The target is a MarR-type helix-turn-helix protein from the Streptomycetaceae. Its binding site is a stretch of helix near the C-terminus, together with neighboring helices and loops, and a 64-residue minibinder meets it mainly with its second and third helices.

Target sequence: MATPDHPPAAPAAPAESPRAEERIAADLAAVVSLLMRRMRAASSQGALTPSQRAVVGRLYTEGPTTTAALARAELVRPQSMRMILSALEEQALVERAPHPTDGRQVVFSVTEWGRQAIASVRQAKQSWLLDAIDTRLDAAERRTLAEATELLKRLVQE

Starting binder: MSEADRLFEEWLKRNEKEVPPENRKLFRYFFRYIFEFAKRKGKGKSAEEIFEAFDRAKNLLSLV

This is the structural model for those sequences.
Amino acid sequence: MATPDHPPAAPAAPAESPRAEERIAADLAAVVSLLMRRMRAASSQGALTPSQRAVVGRLYTEGPTTTAALARAELVRPQSMRMILSALEEQALVERAPHPTDGRQVVFSVTEWGRQAIASVRQAKQSWLLDAIDTRLDAAERRTLAEATELLKRLVQE
Amino acid sequence: MSEADRLFEEWLKRNEKEVPPENRKLFRYFFRYIFEFAKRKGKGKSAEEIFEAFDRAKNLLSLV
């Protein structure tokens, strides 16, 4: 056999060729997935549960909240929410205080340590990405990336 | 090598299986920020205090 029995497929007719947009969509999806995986890091194997992450995120964004309000917002029973909050409290991520007008309730908030730890995560991810940009891209490529970032914002907005 | 980086290498030696090589740089940046925060708050007078602080905080890497 001098050559394979199956030569490469001939290019499709122009009207029937895969569109460049189809290749862009596939490549973009793959690259975004890889980037997200690299930014999440392996520690997610035993990190916060999805419920714990949702509660920490809500407290961080919306501020101090009662157990009952959190349970309603996360669509779980109050006992389940108390278990989630207890786990977060054991990690020093949230803290409780008496409710200002109802002594039967407590108010939970993110601790100062928790706020700084969350900020440190964001800073570390930014530093990692900035280092990759600085070491692998030149000035023209950084400008192109900035333009691409604006396009990505348009793709994910309504 | 900075004190934070020396401590990170010590932490990494104890935790090598938890950190695939491709994630080491991200963990190092995170360790540096936790180290600086702990120092500003008067915590981290010993390596073990820094390691405890980092072990608590590293669970947050999955937030994004």

All structures and binding outcomes here are predicted by computation, and none is measured. Each mutant is compared with the parent sequence, the best binder so far.

The first mutant changes Tyr33 to Leu and Ile34 to Leu in the binder's second helix. Tyr33 lies against target Ser120, Gln123 and Ala124 and hydrogen-bonds to Ser127, while Ile34 touches target Trp113 and Ala117. The prediction is a loss in affinity. Both leucines keep the packing, but the bond to Ser127 disappears, a possible cause.

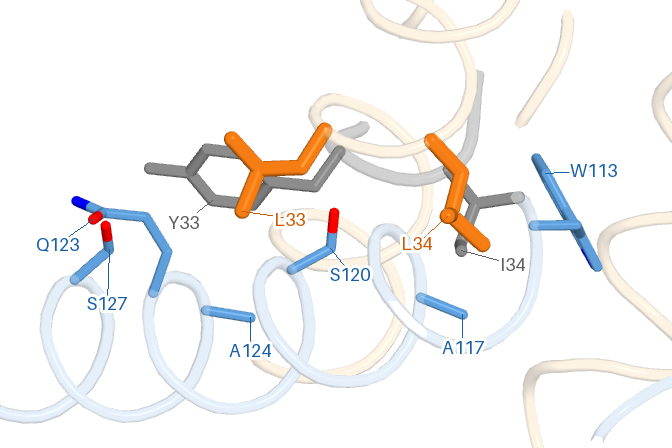
Tyr33 to Leu and Ile34 to Leu near target Trp113, Ser120 and Ser127, with old side chains gray, new ones orange and target residues blue. Only one of the repeated predictions is pictured each time, with dashes for its possible hydrogen bonds; the text counts only contacts that most of the models share.

Next come Tyr29 to Leu and Tyr33 to His. Tyr29 spans target Ala124, Ser127, Trp128 and Asp131, beside Tyr33 and its bond to Ser127. Predicted affinity is diminished. Leu29 no longer reaches Asp131, and His33 bonds to target Gln123 instead, so either shorter side chain could be responsible.

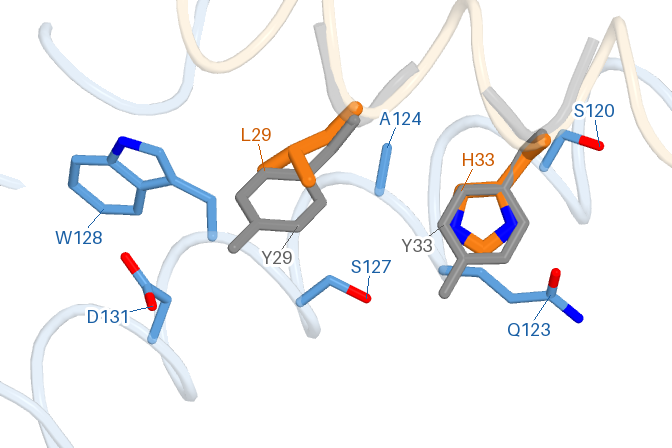
Tyr29 to Leu and Tyr33 to His beside target Gln123, Ser127, Trp128 and Asp131.

In the third helix, Leu61, whose backbone hydrogen-bonds to target Lys125, changes to Arg. The model finds this strongly affinity-reducing. No reliable bound arrangement emerges, perhaps because a long cation is unwelcome near the target's lysine and arginines.

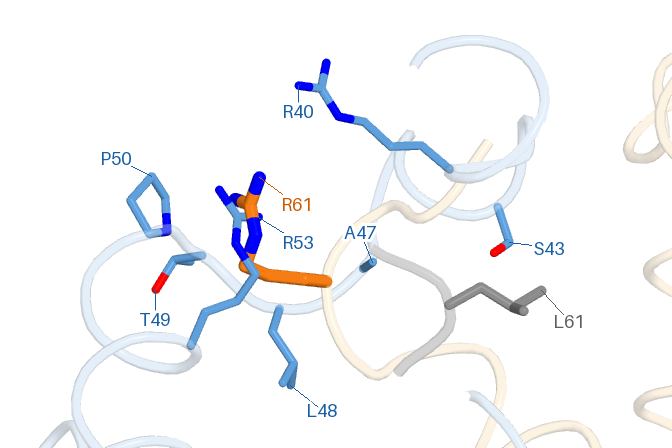
Leu61 to Arg, overlaid on the earlier pose, near target Arg40, Leu48 and Arg53.

Leu26 to Phe alters a second-helix residue nestled among target Met39, Ala124, Lys125 and Trp128. Predicted binding moves upward. The ring keeps all these neighbors and probably fills the space between them better, while binder Asn23 gains hydrogen bonds to the backbone of target Arg37 and Arg38. This mutant becomes the parent sequence.

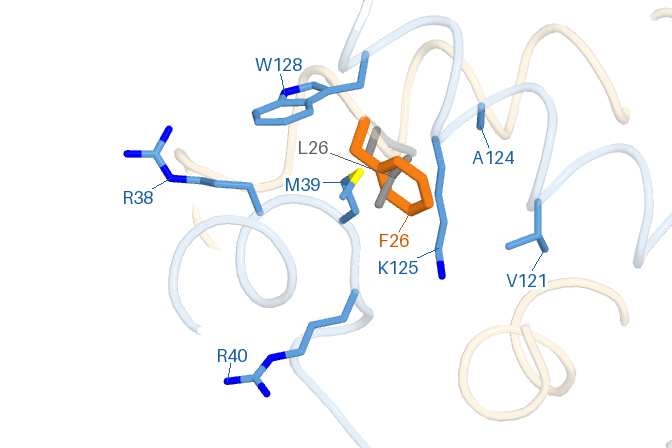
Leu26 to Phe among target Met39, Ala124, Lys125 and Trp128.

Phe37, resting on target Trp113 and Gln116, changes to Met. The model gives no appreciable change in affinity. Methionine touches the same residues, suggesting that a flexible nonpolar chain can replace the ring. The parent sequence keeps Phe37.

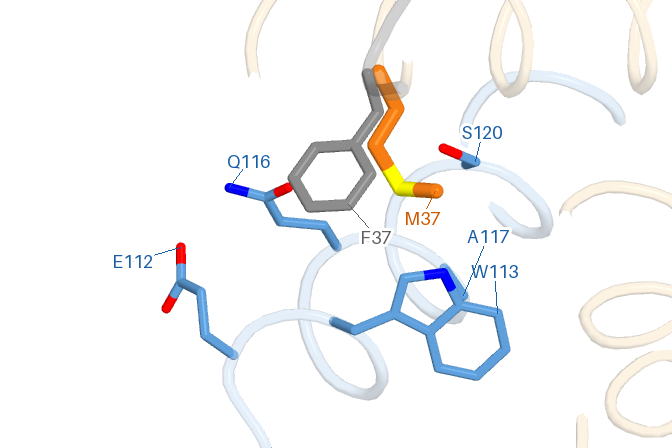
Phe37 to Met beside target Trp113 and Gln116.

Ser62 to Asp and Leu63 to Val arrive together. Ser62 only grazes target Arg53, whereas Leu63 contacts Arg53, Val56 and Ile118. Predicted affinity is improved. Asp62 settles against Arg53, plausibly helped by opposite charge, Val63 retains only Val56, and the Lys125 bond to the backbone of binder Leu61 is regained. Their contributions cannot be separated, and both are carried forward.

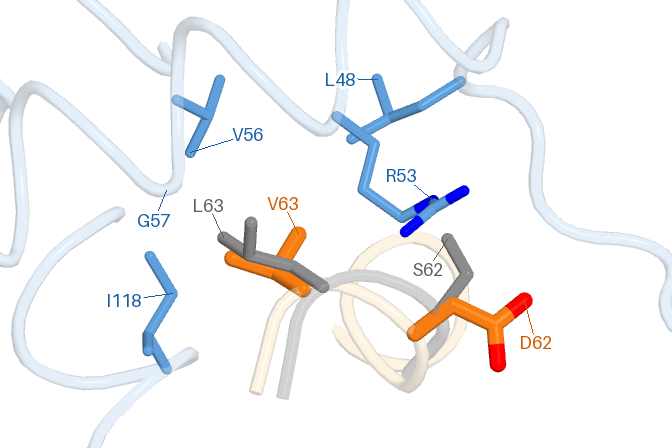
Ser62 to Asp and Leu63 to Val near target Arg53, Val56 and Ile118.

Tyr33, still hydrogen-bonded to target Ser127, now changes to Leu alone. The substitution is affinity-reducing in the model. Leucine preserves the packing on target Ser120, Gln123 and Ala124, which points to the missing hydroxyl or ring as the cost.

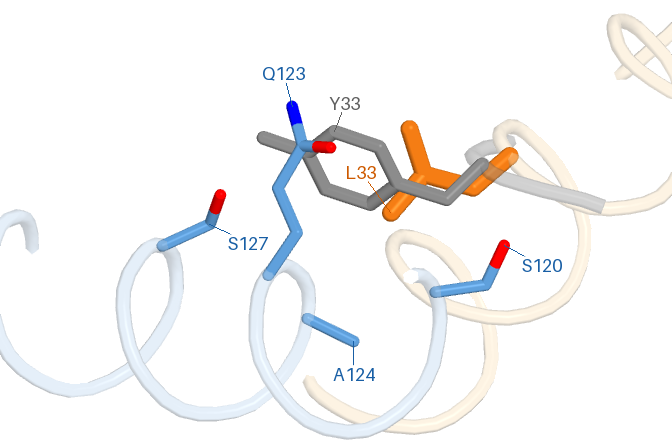
Tyr33 to Leu facing target Ser120, Gln123, Ala124 and Ser127.

Tyr33 to Ile replaces the same ring and its bond to target Ser127. Predicted binding moves sharply downward. The bond is again absent, and binder Tyr29, Ile34 and Phe37 also lose contacts. Isoleucine branches close to the backbone, which may disturb how the helix sits.

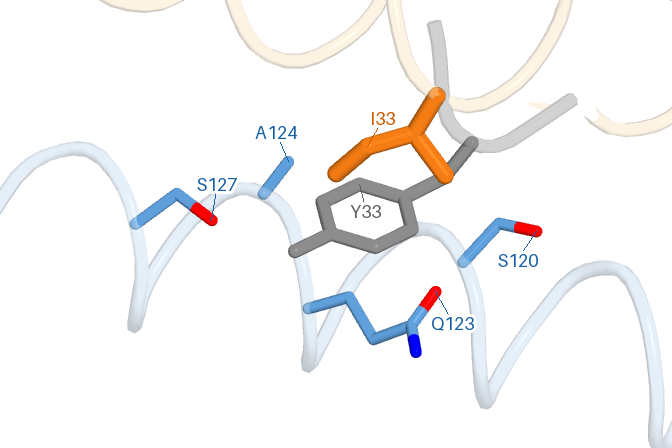
Tyr33 to Ile facing target Ser120, Gln123, Ala124 and Ser127.

Phe26, lodged among target Met39, Ala124, Lys125 and Trp128, changes to Thr. The computed result is a large loss in affinity. Threonine hydrogen-bonds to the Met39 backbone but misses Trp128. A polar bond apparently cannot repay the loss of so much nonpolar surface.

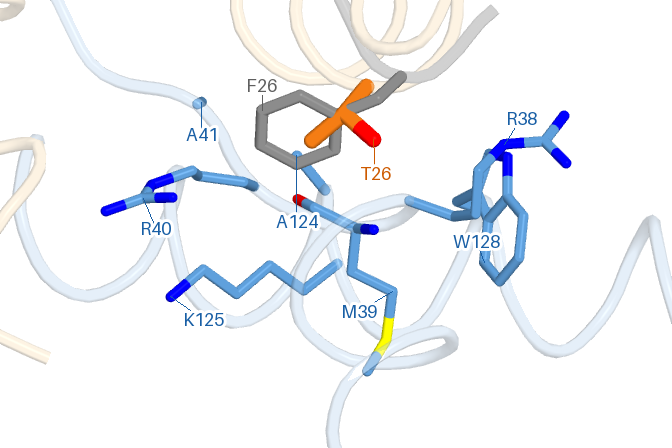
Phe26 to Thr among target Met39, Ala124, Lys125 and Trp128.

The next mutant pairs Tyr29 to Ala with Asn59 to Phe. Tyr29 covers the target from Ala124 to Asp131, while Asn59, in the third helix, brushes target Gln91 and the loop from Gln45 to Leu48. Predicted affinity is greatly diminished. Phe59 packs against Gly46, Leu48 and Gln91, but Ala29 keeps only Ala124. The stripped tyrosine contacts are a likely cause, though neither substitution is tested alone.

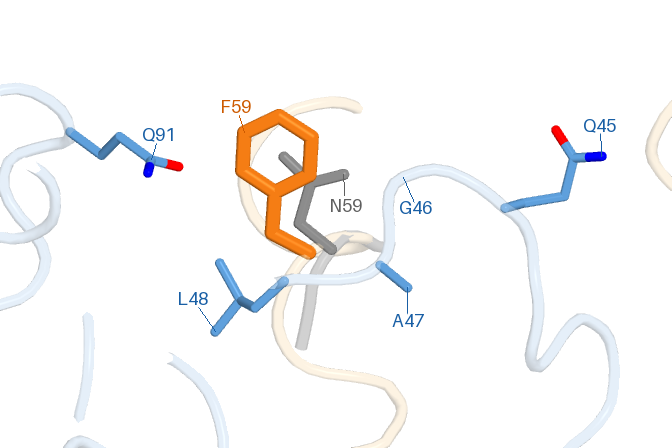
Asn59 to Phe beside target Gly46, Leu48 and Gln91.

Val63, which touches only target Val56, changes to Trp. The model classes this as affinity-reducing. Tryptophan adds target Arg53, Gly57, Tyr60 and Ile118, even bonding to the Arg53 backbone. However, binder Leu60 loses target Trp113 and binder Leu61 loses its Lys125 bond, so the bulk may shift the third helix.

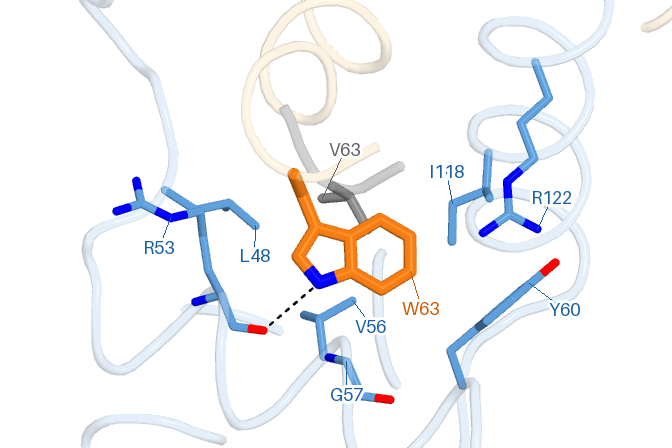
Val63 to Trp near target Arg53, Val56, Tyr60 and Ile118.

Glu22 to Phe and Phe30 to Trp both enlarge second-helix residues. Glu22 leans on target Arg38, and Phe30 on target Ser120, Val121 and Ala124. Predicted binding moves far downward. Phe22 adds target Arg37 and Trp30 bonds to Ser120, yet the third helix loses contacts with target Trp113 and Lys125. Crowding at position 30 or the lost negative charge near Arg38 could be responsible.

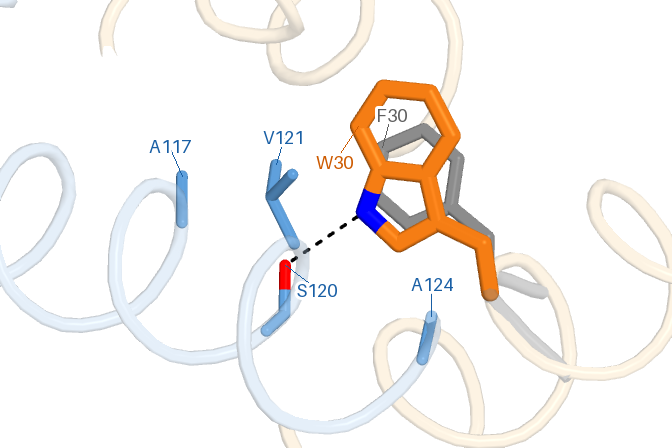
Phe30 to Trp against target Ser120, Val121 and Ala124.

Val63 to Tyr again replaces the small side chain on target Val56. The prediction is a loss in affinity. Tyrosine also reaches target Arg53, Gly57 and Ile118, but Leu60 and Leu61 give up the same contacts as with tryptophan. Large rings here seem to gain contacts at their neighbors' expense.

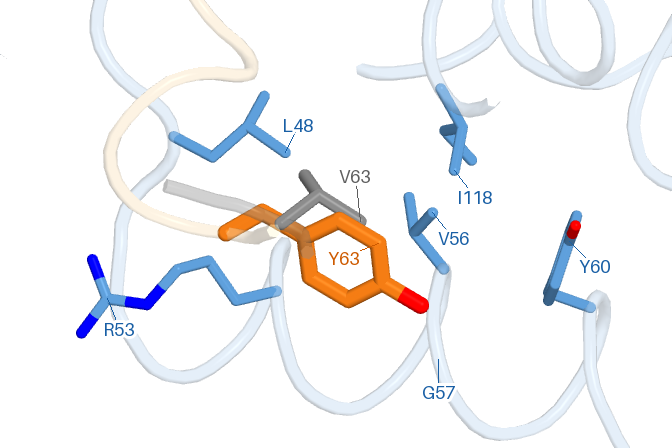
Val63 to Tyr near target Arg53, Val56, Gly57 and Ile118.

Phe30 to Leu is combined with Leu61 to Val. Both residues touch target Val121, Phe30 also meeting Ser120 and Ala124, and Leu61 bonding through its backbone to Lys125. Computed affinity is improved. These contacts survive, Val61 adds target Arg40, and binder Val63 reaches target Arg53. Smaller side chains may let both helices seat more closely, although the credit cannot be divided. The pair enters the parent sequence.

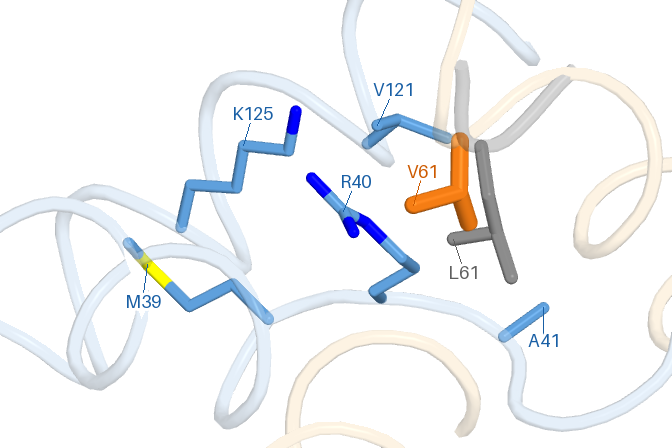
Leu61 to Val near target Arg40, Val121 and Lys125.

Asn59, now hydrogen-bonded to the backbone of target Gln45 and Gly46 and touching Ala47, changes to Gln. The substitution is roughly affinity-neutral in the model. Glutamine trades those bonds for packing on Ala47 and Leu48, and binder Asp62 bonds to the backbone of target Ala41, which may compensate. Asn59 stays.

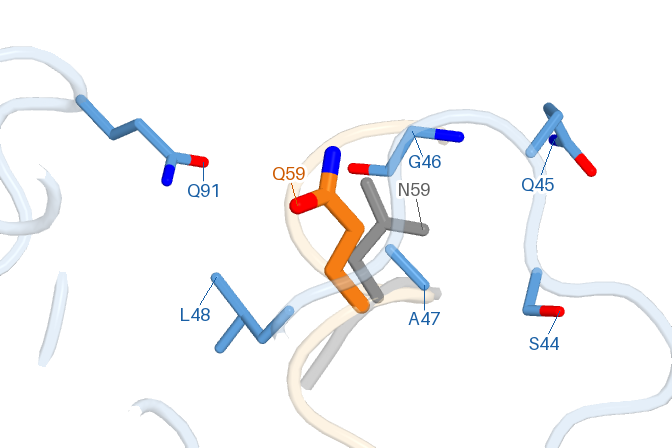
Asn59 to Gln along the target loop from Gln45 to Leu48.

Asn23 to Tyr and Asn59 to Asp remove two amides that bond to target backbone, the first at Arg37, Arg38 and Arg40, the second at Gln45 and Gly46. Predicted binding moves downward. Tyr23 merely packs on target Arg38 and Ala42, and Asp59 bonds to the backbone of target Ala47 instead. The lost amide bonds probably matter, perhaps more at position 23, since Gln59 does without them.

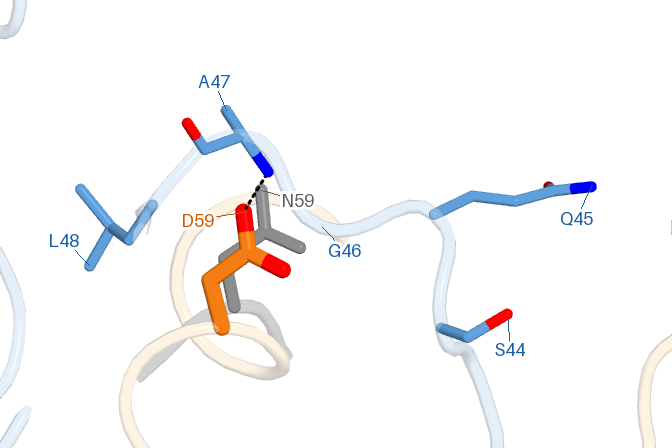
Asn59 to Asp beside target Gln45, Gly46 and Ala47.

Arg56 to Gln accompanies Val61 to Ile in the third helix. Arg56 touches target Trp113 and bonds to the Gln91 backbone, while Val61 contacts target Arg40, Val121 and Lys125. Predicted affinity is about the same. Ile61 reproduces the valine's contacts and Gln56 just skims Trp113, suggesting that the arginine's bond is dispensable or its loss offset. Neither substitution is kept.

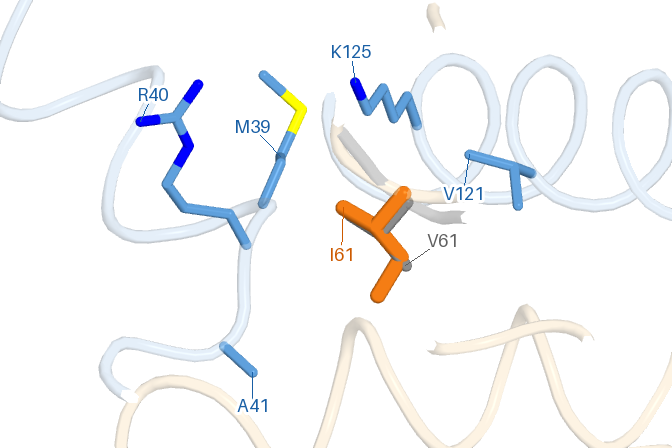
Val61 to Ile near target Arg40, Val121 and Lys125.

Phe26, here touching target Met39, Ala124 and Lys125, changes to Trp. The model finds this affinity-reducing. The larger ring gains target Trp128 but leaves Ala124, so it probably exceeds the space that phenylalanine fills.

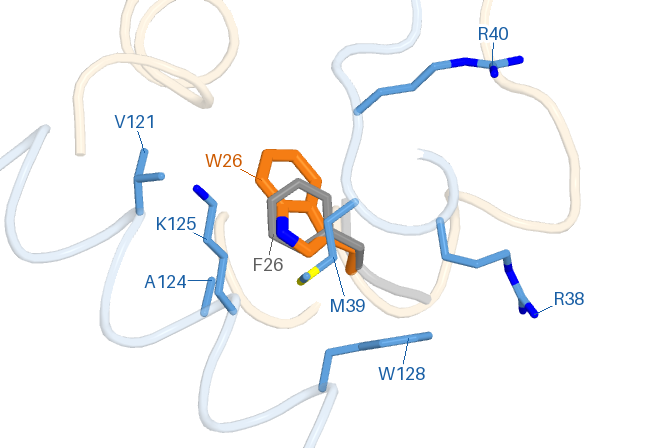
Phe26 to Trp among target Met39, Ala124, Lys125 and Trp128.

The best design carries Leu26 to Phe, Phe30 to Leu, Leu61 to Val, Ser62 to Asp and Leu63 to Val. It has a confidently modelled interface and is predicted to bind far better than the starting binder.

Final binder: MSEADRLFEEWLKRNEKEVPPENRKFFRYLFRYIFEFAKRKGKGKSAEEIFEAFDRAKNLVDVV

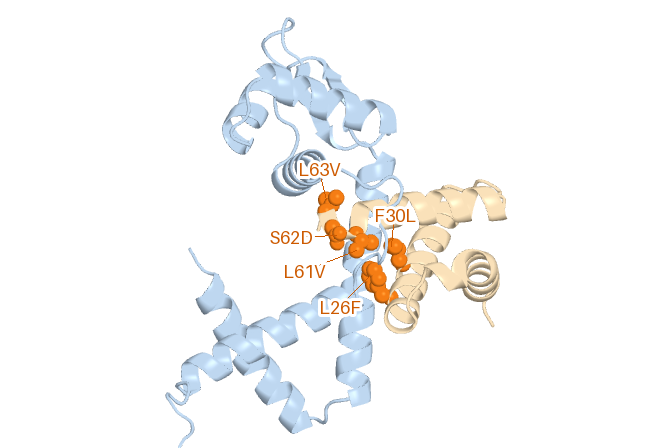
The final complex, with the target pale blue, the binder pale orange and side chains that differ from the start as orange spheres.

Against this target, the predictions favor a second helix with Phe26 filling the space beside target Met39 and Lys125, Tyr29 covering target Trp128 and Asp131, and Tyr33 bonding to target Ser127. Position 37 accepts Phe or Met against target Trp113, and the amides at 23 and 59 suit the target's exposed backbone. Moderate aliphatic side chains are favored at 30, 61 and 63, with Asp62 near target Arg53, though these gains come only in pairs. The predictions argue against Thr or Trp at 26, aliphatic replacements for Tyr33, Arg at 61 and large rings at 63, and, less certainly, against shortening Tyr29 or enlarging position 30.